# Tuning a nanobody against a bacterial lysozyme inhibitor

The target is a lysozyme inhibitor from Enterobacterales: MNHVALITVLSLVMAVSPHARAENKVMDITLICENSITADIHYADEQGFIDINSPDGERKIRLHKADIVDKYSIITFYDGSALAKVMFMNGSKLNHFELQIGPHGELNTCKGVR

The starting binder is a nanobody of 117 residues: EVQLVESGGGLVQPGGSLRLSCAASGGTISDAIMGWFRQAPGKEREFVAAIRVAYDSTAYADSVKGRFTISADNSKNTAYLQMNSLKPEDTAVYYCAKKNSRGRLDWGQGTLVTVSS

A model of the two together, with the target as the first chain:
Amino acid sequence: MNHVALITVLSLVMAVSPHARAENKVMDITLICENSITADIHYADEQGFIDINSPDGERKIRLHKADIVDKYSIITFYDGSALAKVMFMNGSKLNHFELQIGPHGELNTCKGVR
Amino acid sequence: EVQLVESGGGLVQPGGSLRLSCAASGGTISDAIMGWFRQAPGKEREFVAAIRVAYDSTAYADSVKGRFTISADNSKNTAYLQMNSLKPEDTAVYYCAKKNSRGRLDWGQGTLVTVSS
Repeated sequence: MNHVALITVLSLVMAVSPHARAENKVMDITLICENSITADIHYADEQGFIDINSPDGERKIRLHKADIVDKYSIITFYDGSALAKVMFMNGSKLNHFELQIGPHGELNTCKGVR
Repeated sequence: EVQLVESGGGLVQPGGSLRLSCAASGGTISDAIMGWFRQAPGKEREFVAAIRVAYDSTAYADSVKGRFTISADNSKNTAYLQMNSLKPEDTAVYYCAKKNSRGRLDWGQGTLVTVSS
């Protein structure tokens, strides 16, 4: 279960990149969100982060965990202080996401570009 | 310094078509995400379409999917938005945007599209 969940989520956030190498595969997806928010999700060598850009600034938060809950995947980014969550329905072809910034932040609807 | 110049806006009847262009200078589009957004009077700017030029990977707002097509031509450093089956609710100022990896969006000045009989 956890192994399948991890593989599934990693595959869904993994985008084929022309800069990727077989042994150090780099995953990139960009979220274009409402409220002038964009976010870049990057994963390589079992490490990842989200880089969130908004009119008020930039925040980079390292990957903490990924979970599958029913039909949804949840990727949590947390560095001990800052929190963000990216949520999407499994099987959606990675074109619709919800981004939450902070533990009490509103959901921001996003489109993914791989 | 990147500059984006939109063109191709105008007045069109419902059901008609328009093709918008976004010519970029001061930077190549080949390794960027190019996007189109629109803003109707009294509304917030909303996402329309985007393309990661290097991979030809596209995304669309649900309201335009199947009617609009984003594309890019590296040789002309230009992104396009083909808009078909236009509806009055597509009336807005359309903005081109460019995003380099992990950078902020750069914006054009916009081009007006009016869909009205």

The site is mostly a surface of beta strands. It includes target Asp28, Thr30, Ile32, Thr38, Asp40, Phe49 and Asp51, along with the end of the chain from Lys111 to Arg114. The nanobody meets it with its three CDR loops and some framework residues. Numbering runs sequentially along each chain and follows no antibody scheme.

All structures and outcomes here are computed predictions, untested by experiment. Every substitution is in the binder, and each mutant is compared with the parent sequence, meaning the best design up to that point.

## CDR2 and CDR3 together

Does Tyr55Ile + Ser57Gly + Arg104Ser make this nanobody a better binder?

Result: No, a worse one, by prediction. In CDR2, Tyr55 hydrogen-bonds to target Ser17 and rests against Pro18 and Arg114, while Ser57 hydrogen-bonds to the target's Arg114 backbone. Ile55 keeps only Pro18, and Gly57 hardly reaches the target. In CDR3, position 104 is peripheral before and after. Binder Asp62 gains a hydrogen bond to target His96, but Lys99 slips off target Thr38. The lost CDR2 bonds are a plausible cost, though no substitution is isolated.

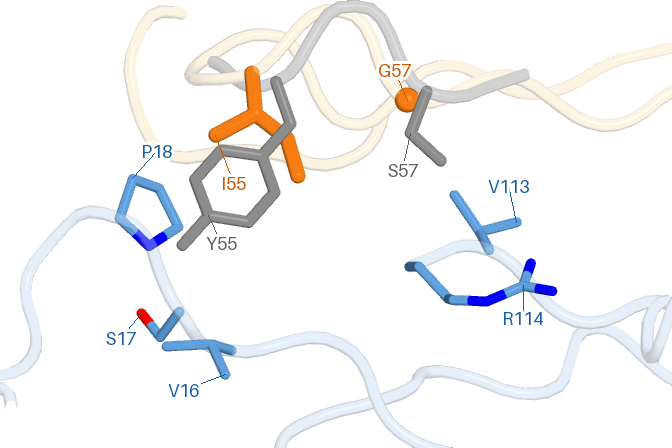
Tyr55Ile and Ser57Gly near target Ser17, Pro18 and Arg114, with old side chains gray, new ones orange and target residues blue. Only one of the repeated predictions is pictured each time, with dashes for its possible hydrogen bonds; a bond that most other predictions lack is treated as absent in the text.

Is predicted binding worse or better with Ala50Ile + Tyr55Met + Arg102Ile?

Result: Much worse. The model cannot place this mutant reliably, so there are no new contacts to read. In the parent sequence, Ala50 grazes target Val113, Tyr55 bonds to target Ser17, and Arg102 lies against target Phe49 with its backbone bonded to Asp40. Any of the three changes could be responsible.

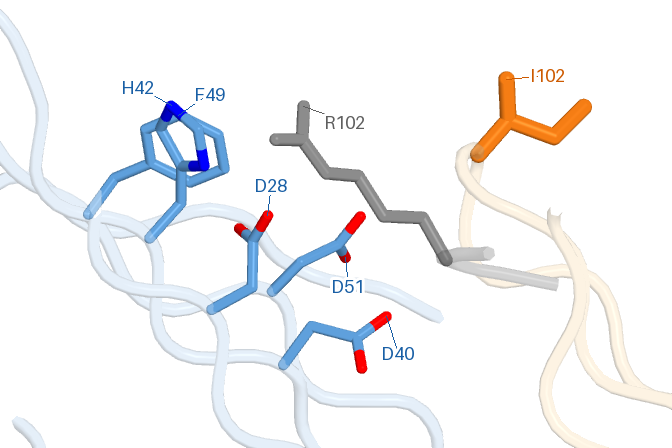
Arg102Ile near target Asp40, Phe49 and Asp51.

## CDR3 and the strands beneath it

In which direction does Leu105Thr shift predicted affinity?

Result: Sharply downward. Leu105 rests against target Thr38, whereas the shorter, more polar threonine finds no lasting contact. Binder Ile33 also loses target Val113. The leucine's nonpolar reach probably helps seat the wider interface.

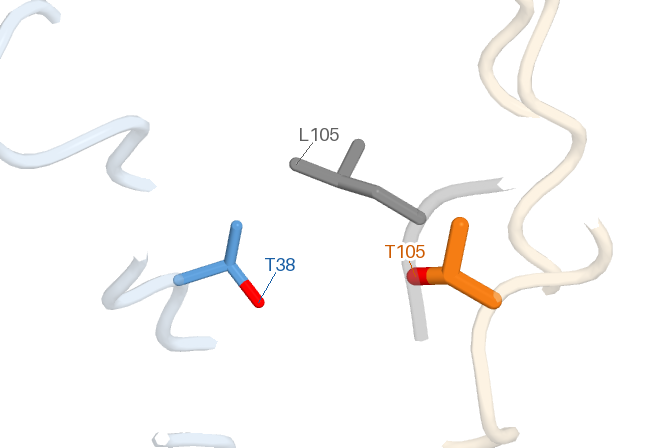
Leu105Thr beside target Thr38.

Would Lys99Arg make the binder better?

Result: Probably not; it looks far worse in the model. Lys99 lies across target Thr30 and Thr38 and forms a salt bridge with Asp40. Arginine stays against both threonines and hydrogen-bonds to Thr38, but the bridge disappears, as does binder Arg52's bond to the target's Arg114 backbone. Positive charge alone seems insufficient: it has to land where Asp40 can use it.

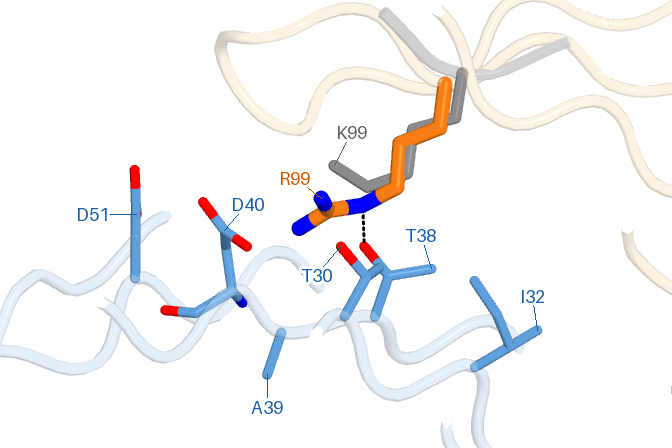
Lys99Arg among target Thr30, Thr38 and Asp40.

How does binding shift, if at all, with Arg104Thr?

Result: It is predicted to shift downward. Arg104 only brushes target Asn53 and Gly57, and threonine makes no stable contact. Binder Tyr55 also leaves target Pro18. These small changes do not clearly explain the drop.

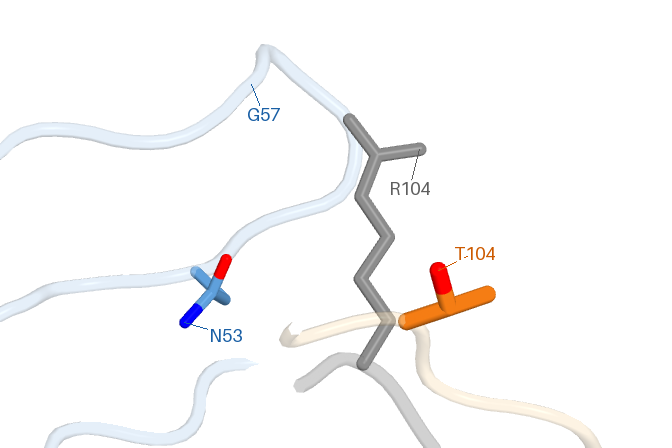
Arg104Thr near target Asn53 and Gly57.

What is the predicted effect of Ile33Val + Lys99Ile + Ser101Asp?

Result: Negative, and strongly so. In CDR1, Ile33 spans target Thr30 and Val113, but valine holds only Thr30. Ile99 contacts target Thr30 and Ile32 and cannot form the Asp40 salt bridge. Asp101 replaces a serine that has no steady partner, bringing negative charge near target Asp40 and Asp51. Binder Arg52 loses its backbone partners too. The charge changes look ill-suited to this acidic patch, but their share is unknown.

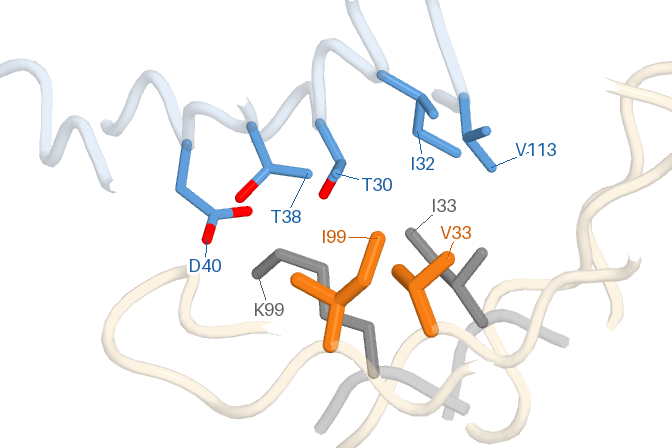
Lys99Ile and Ile33Val near target Thr30, Ile32, Asp40 and Val113.

Does Arg104His make a better binder?

Result: No, the model expects a worse one. Histidine gives up arginine's faint contact with target Asn53 and Gly57, and nothing else changes. The contacts say little, although arginine's charge might help at a distance on this acidic face.

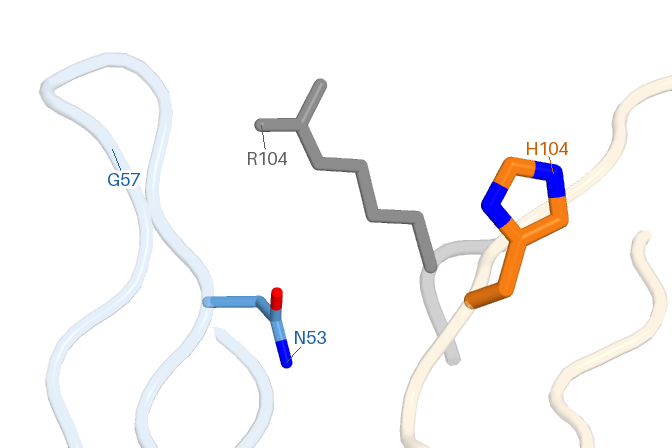
Arg104His near target Asn53 and Gly57.

Is modelled binding worse or better with Ile33Thr + Tyr55Asn + Arg102Pro?

Result: Worse. Thr33 only skims the surface that isoleucine covers. Asn55 trades tyrosine's contacts for a bond to the target's Arg114 backbone, while binder Arg52 loses its own bond there. Pro102 meets target Asp51 but gives up Phe49 and, with no backbone NH, the bond to Asp40. Binder Ser101 gains hydrogen bonds to target Thr30 and Asp40, and Ser57 settles against target Arg114, apparently without making up the difference.

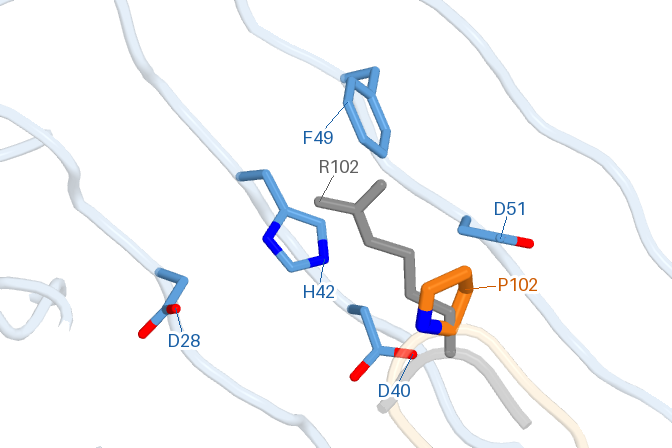
Arg102Pro near target Asp40, Phe49 and Asp51.

## CDR2 and the target's C terminus

Which way does Arg52Ile move affinity?

Result: Downward; predicted affinity falls steeply. Arg52 hydrogen-bonds to target Thr30 and to the backbone of Val113 and Arg114, and lies along Arg114. An isoleucine side chain can make none of those bonds, and the model finds no trustworthy placement for the mutant. That suggests Arg52 is an anchor.

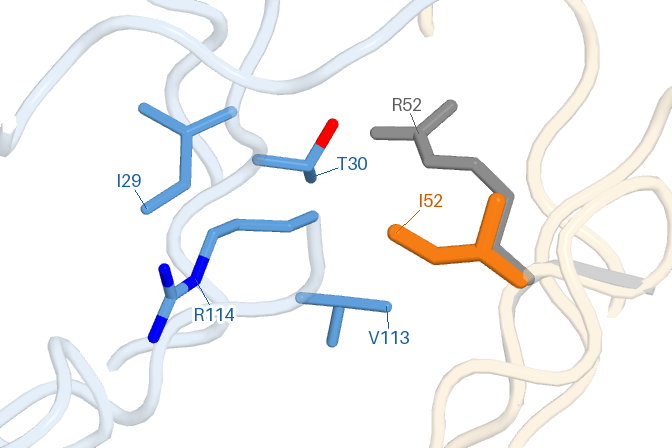
Arg52Ile, laid onto the parent sequence's pose, near target Thr30, Val113 and Arg114.

Would Ile51Met improve the binder?

Result: Probably not; its predicted binding is worse. Both residues only graze target Val113. Binder Ser57 gains contact with target Arg114, but neighboring Arg52 loses its bond to the target's Val113 backbone. Position 51 may matter through how it supports the loop.

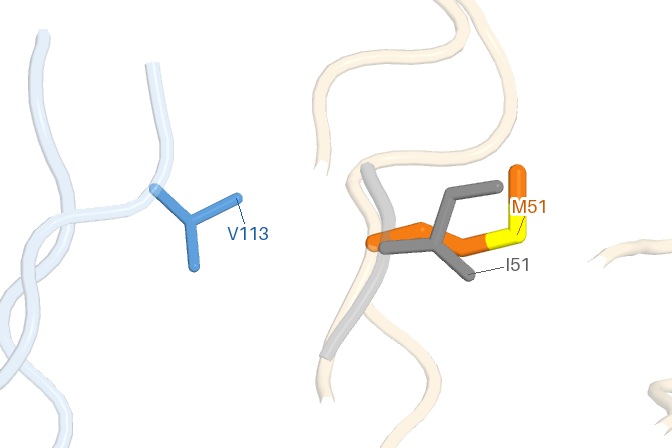
Ile51Met beside target Val113.

How, if at all, does binding shift with Tyr55Arg + Ser57Asn + Gly103Ser?

Result: It shifts upward in the prediction. Arg55 lets go of target Ser17 and Pro18, stays against Arg114 and forms a salt bridge with Asp28. Asn57 keeps serine's bond to the target's Arg114 backbone and also nestles against that residue. Ser103, like the glycine, makes only light contact. Binder Arg102 gains a salt bridge with target Asp51, and Arg104 settles against target Asn53. Better charge pairing is a reasonable explanation, but the credit belongs to the set. This mutant becomes the parent sequence.

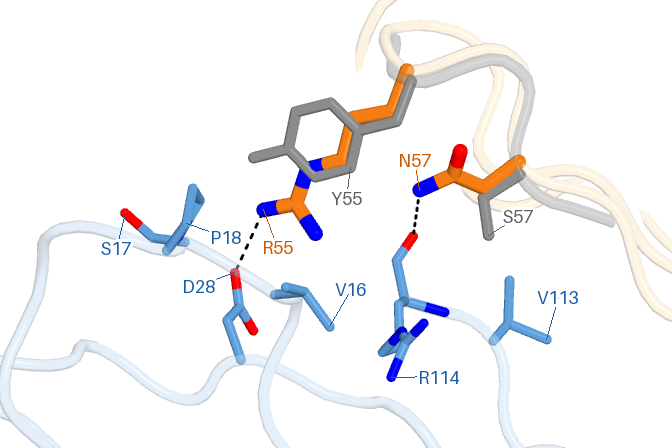
Tyr55Arg and Ser57Asn near target Ser17, Pro18, Asp28 and Arg114.

## Positions 102 and 52

What is the modelled effect of Arg102Tyr?

Result: Positive. Arg102 pairs with target Asp51 but also sits near the like charge of target Lys60. Tyrosine keeps the backbone bond to target Asp40 and spreads its ring over Asp40, Phe49 and Asp51. Broader contact and relief from repulsion probably outweigh the lost salt bridge and binder Arg104's loosened hold on target Asn53. Tyr102 joins the parent sequence.

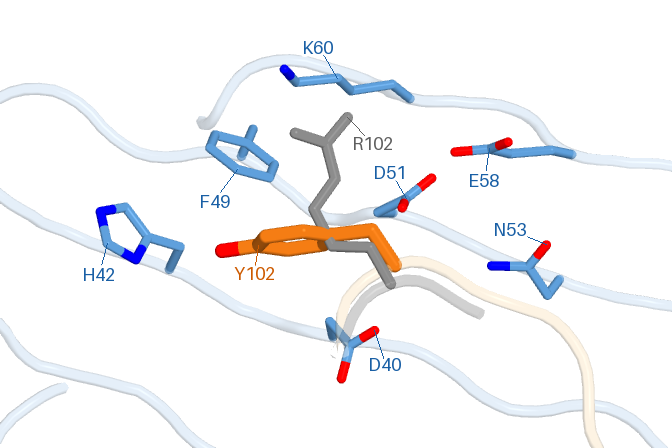
Arg102Tyr among target Asp40, Phe49, Asp51 and Lys60.

Does Arg52Gln make this a better binder?

Result: No, a far worse one, as computed. Glutamine still touches target Val113 and Arg114, but the hydrogen bonds to their backbone and to Thr30 are gone. A polar side chain seems inadequate without arginine's length and guanidinium group.

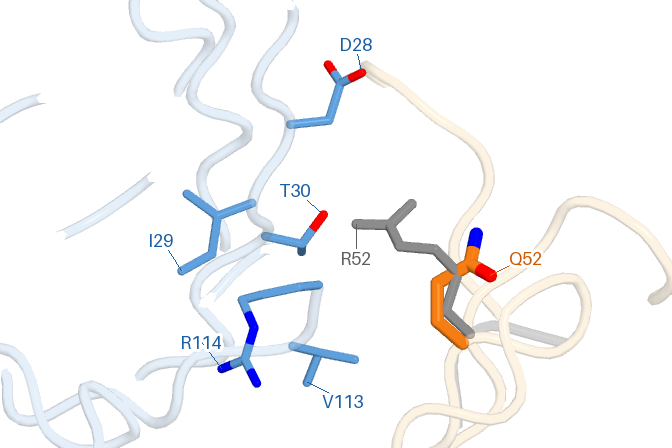
Arg52Gln near target Thr30, Val113 and Arg114.

Is binding expected to be worse or better with Tyr102Ser?

Result: Worse. Serine loses the ring's contacts with target Asp40, Phe49 and Asp51, plus the backbone bond, and merely brushes target Glu58. Since serine is also uncharged, tyrosine's advantage likely involves covering this surface as well as avoiding target Lys60.

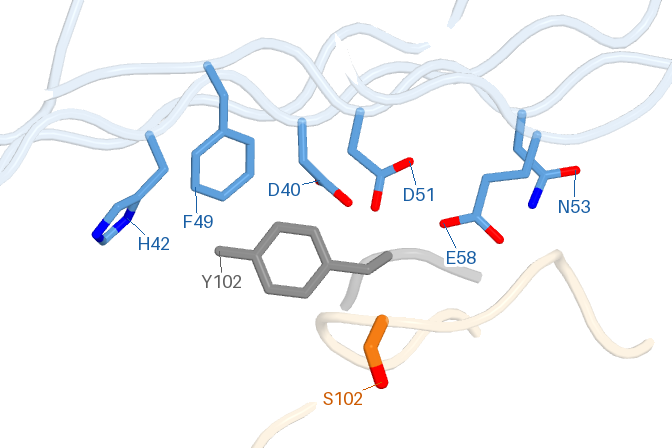
Tyr102Ser near target Asp40, Phe49, Asp51 and Glu58.

## Across the three loops

In which direction does Ile33Phe + Arg52Lys + Arg104Tyr shift affinity?

Result: Downward, with a large predicted drop. No dependable bound structure emerges. Phenylalanine may crowd Ile33's place between target Thr30 and Val113, lysine has fewer hydrogen-bond donors than Arg52, and tyrosine removes the charge near target Asn53. These effects cannot be separated.

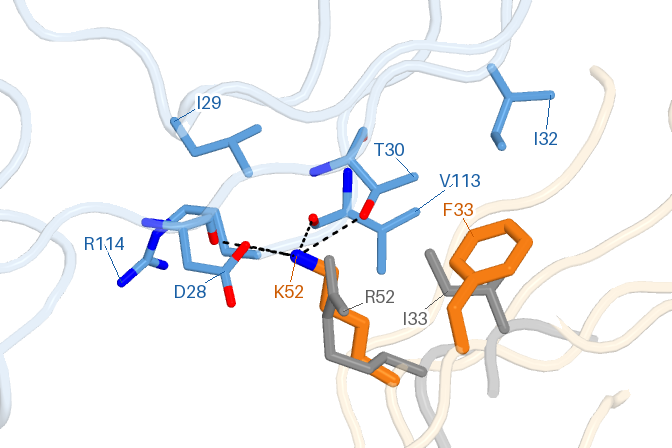
Arg52Lys and Ile33Phe near target Thr30, Ile32, Val113 and Arg114.

Would Ile33Lys + Arg52Lys + Ala59Ser make the binder better?

Result: Probably not; it looks much worse in the prediction. The model again leaves the binder's position uncertain. Lys33 puts a charge where isoleucine meets target Val113, and Arg52 is replaced as well. Ala59 only skirts target Asn95, Gly112 and Val113, so the serine's role is unclear.

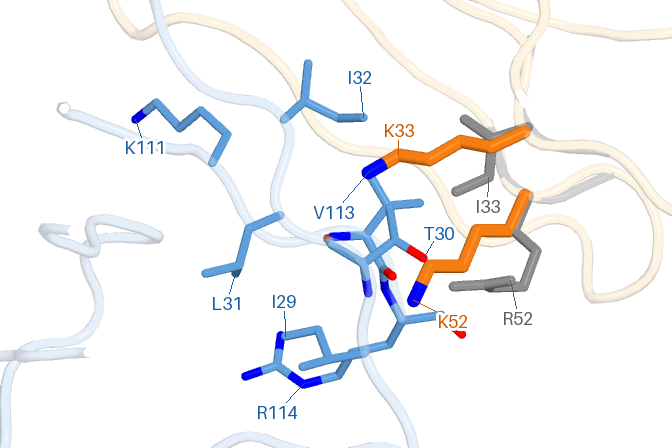
Arg52Lys and Ile33Lys, laid onto the parent sequence's pose, near target Thr30, Val113 and Arg114.

How does binding shift, if at all, with Lys99Gln + Ser101Arg + Leu105Gly?

Result: It shifts far downward in the model, which cannot settle on a complex. Glutamine lacks the charge for a salt bridge with target Asp40, and glycine has no side chain to lay against target Thr38. Both echo earlier single substitutions. Whatever Arg101 offers in place of serine's slight contact with target Asp40, it does not rescue the mutant.

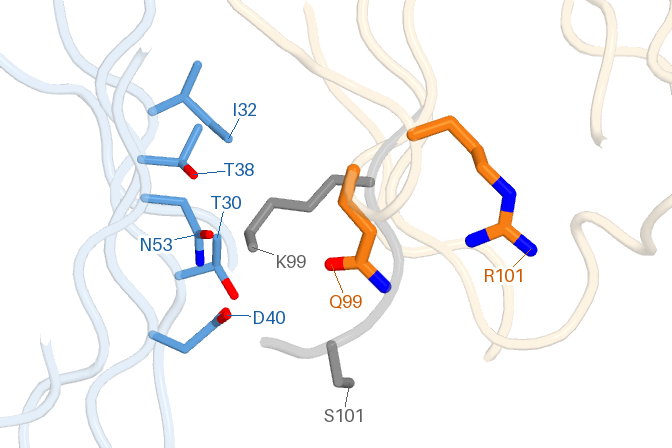
Lys99Gln and Ser101Arg, laid onto the parent sequence's pose, near target Thr30, Thr38 and Asp40.

What is the computed effect of Ile51Thr + Arg52Lys + Asn57Gly?

Result: Negative. Lys52 stays against target Arg114 and forms a salt bridge with Asp28, but lacks arginine's hydrogen bonds. Gly57 loses asparagine's grip on target Arg114, while position 51 remains marginal. Binder Arg104 regains target Asn53. The new salt bridge appears not to repay the bonds lost at the target's C terminus.

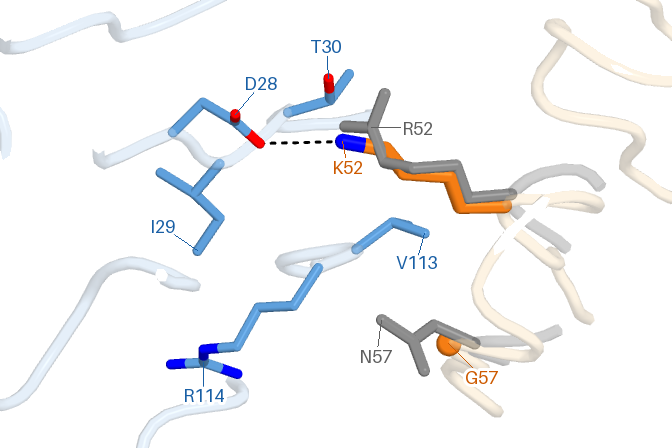
Arg52Lys and Asn57Gly near target Asp28, Thr30, Val113 and Arg114.

## What this target wants

The best design overall carries Tyr55Arg + Ser57Asn + Arg102Tyr + Gly103Ser: EVQLVESGGGLVQPGGSLRLSCAASGGTISDAIMGWFRQAPGKEREFVAAIRVARDNTAYADSVKGRFTISADNSKNTAYLQMNSLKPEDTAVYYCAKKNSYSRLDWGQGTLVTVSS

It is predicted to bind far better than the starting nanobody, and its modelled interface is confident.

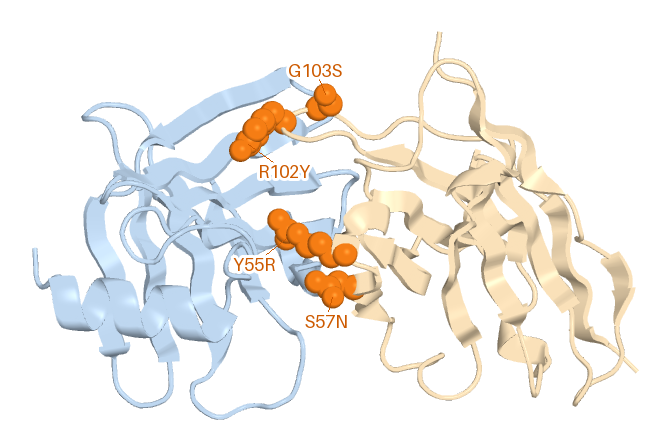
The final complex, target pale blue and binder pale orange, with side chains that differ from the start as orange spheres.

The predictions favor a CDR2 that grips the target's C terminus. Arginine at 52 ties target Thr30 to the backbone of Val113 and Arg114, and no replacement tried matches it. Arg55 pairs with target Asp28, and both it and Asn57 bond to the target's Arg114 backbone, though these two are tested only together with Ser103.

In CDR3, the predictions favor lysine at 99 for target Asp40, leucine at 105 against target Thr38, and an uncharged aromatic ring at 102 over target Phe49 and Asp51. In CDR1, Ile33 provides a medium-sized nonpolar contact, although it is never changed alone. The framework's Phe37 and Phe47 rest on target Ile32, and Asp62 pairs with target Lys111; these remain untested.

The predictions argue against shrinking 102 or 105, and against assuming that lysine and arginine are interchangeable. They also discourage treating lightly contacting residues as free to change, since the substitutions tried alone at Ile51 and Arg104 all lower predicted binding.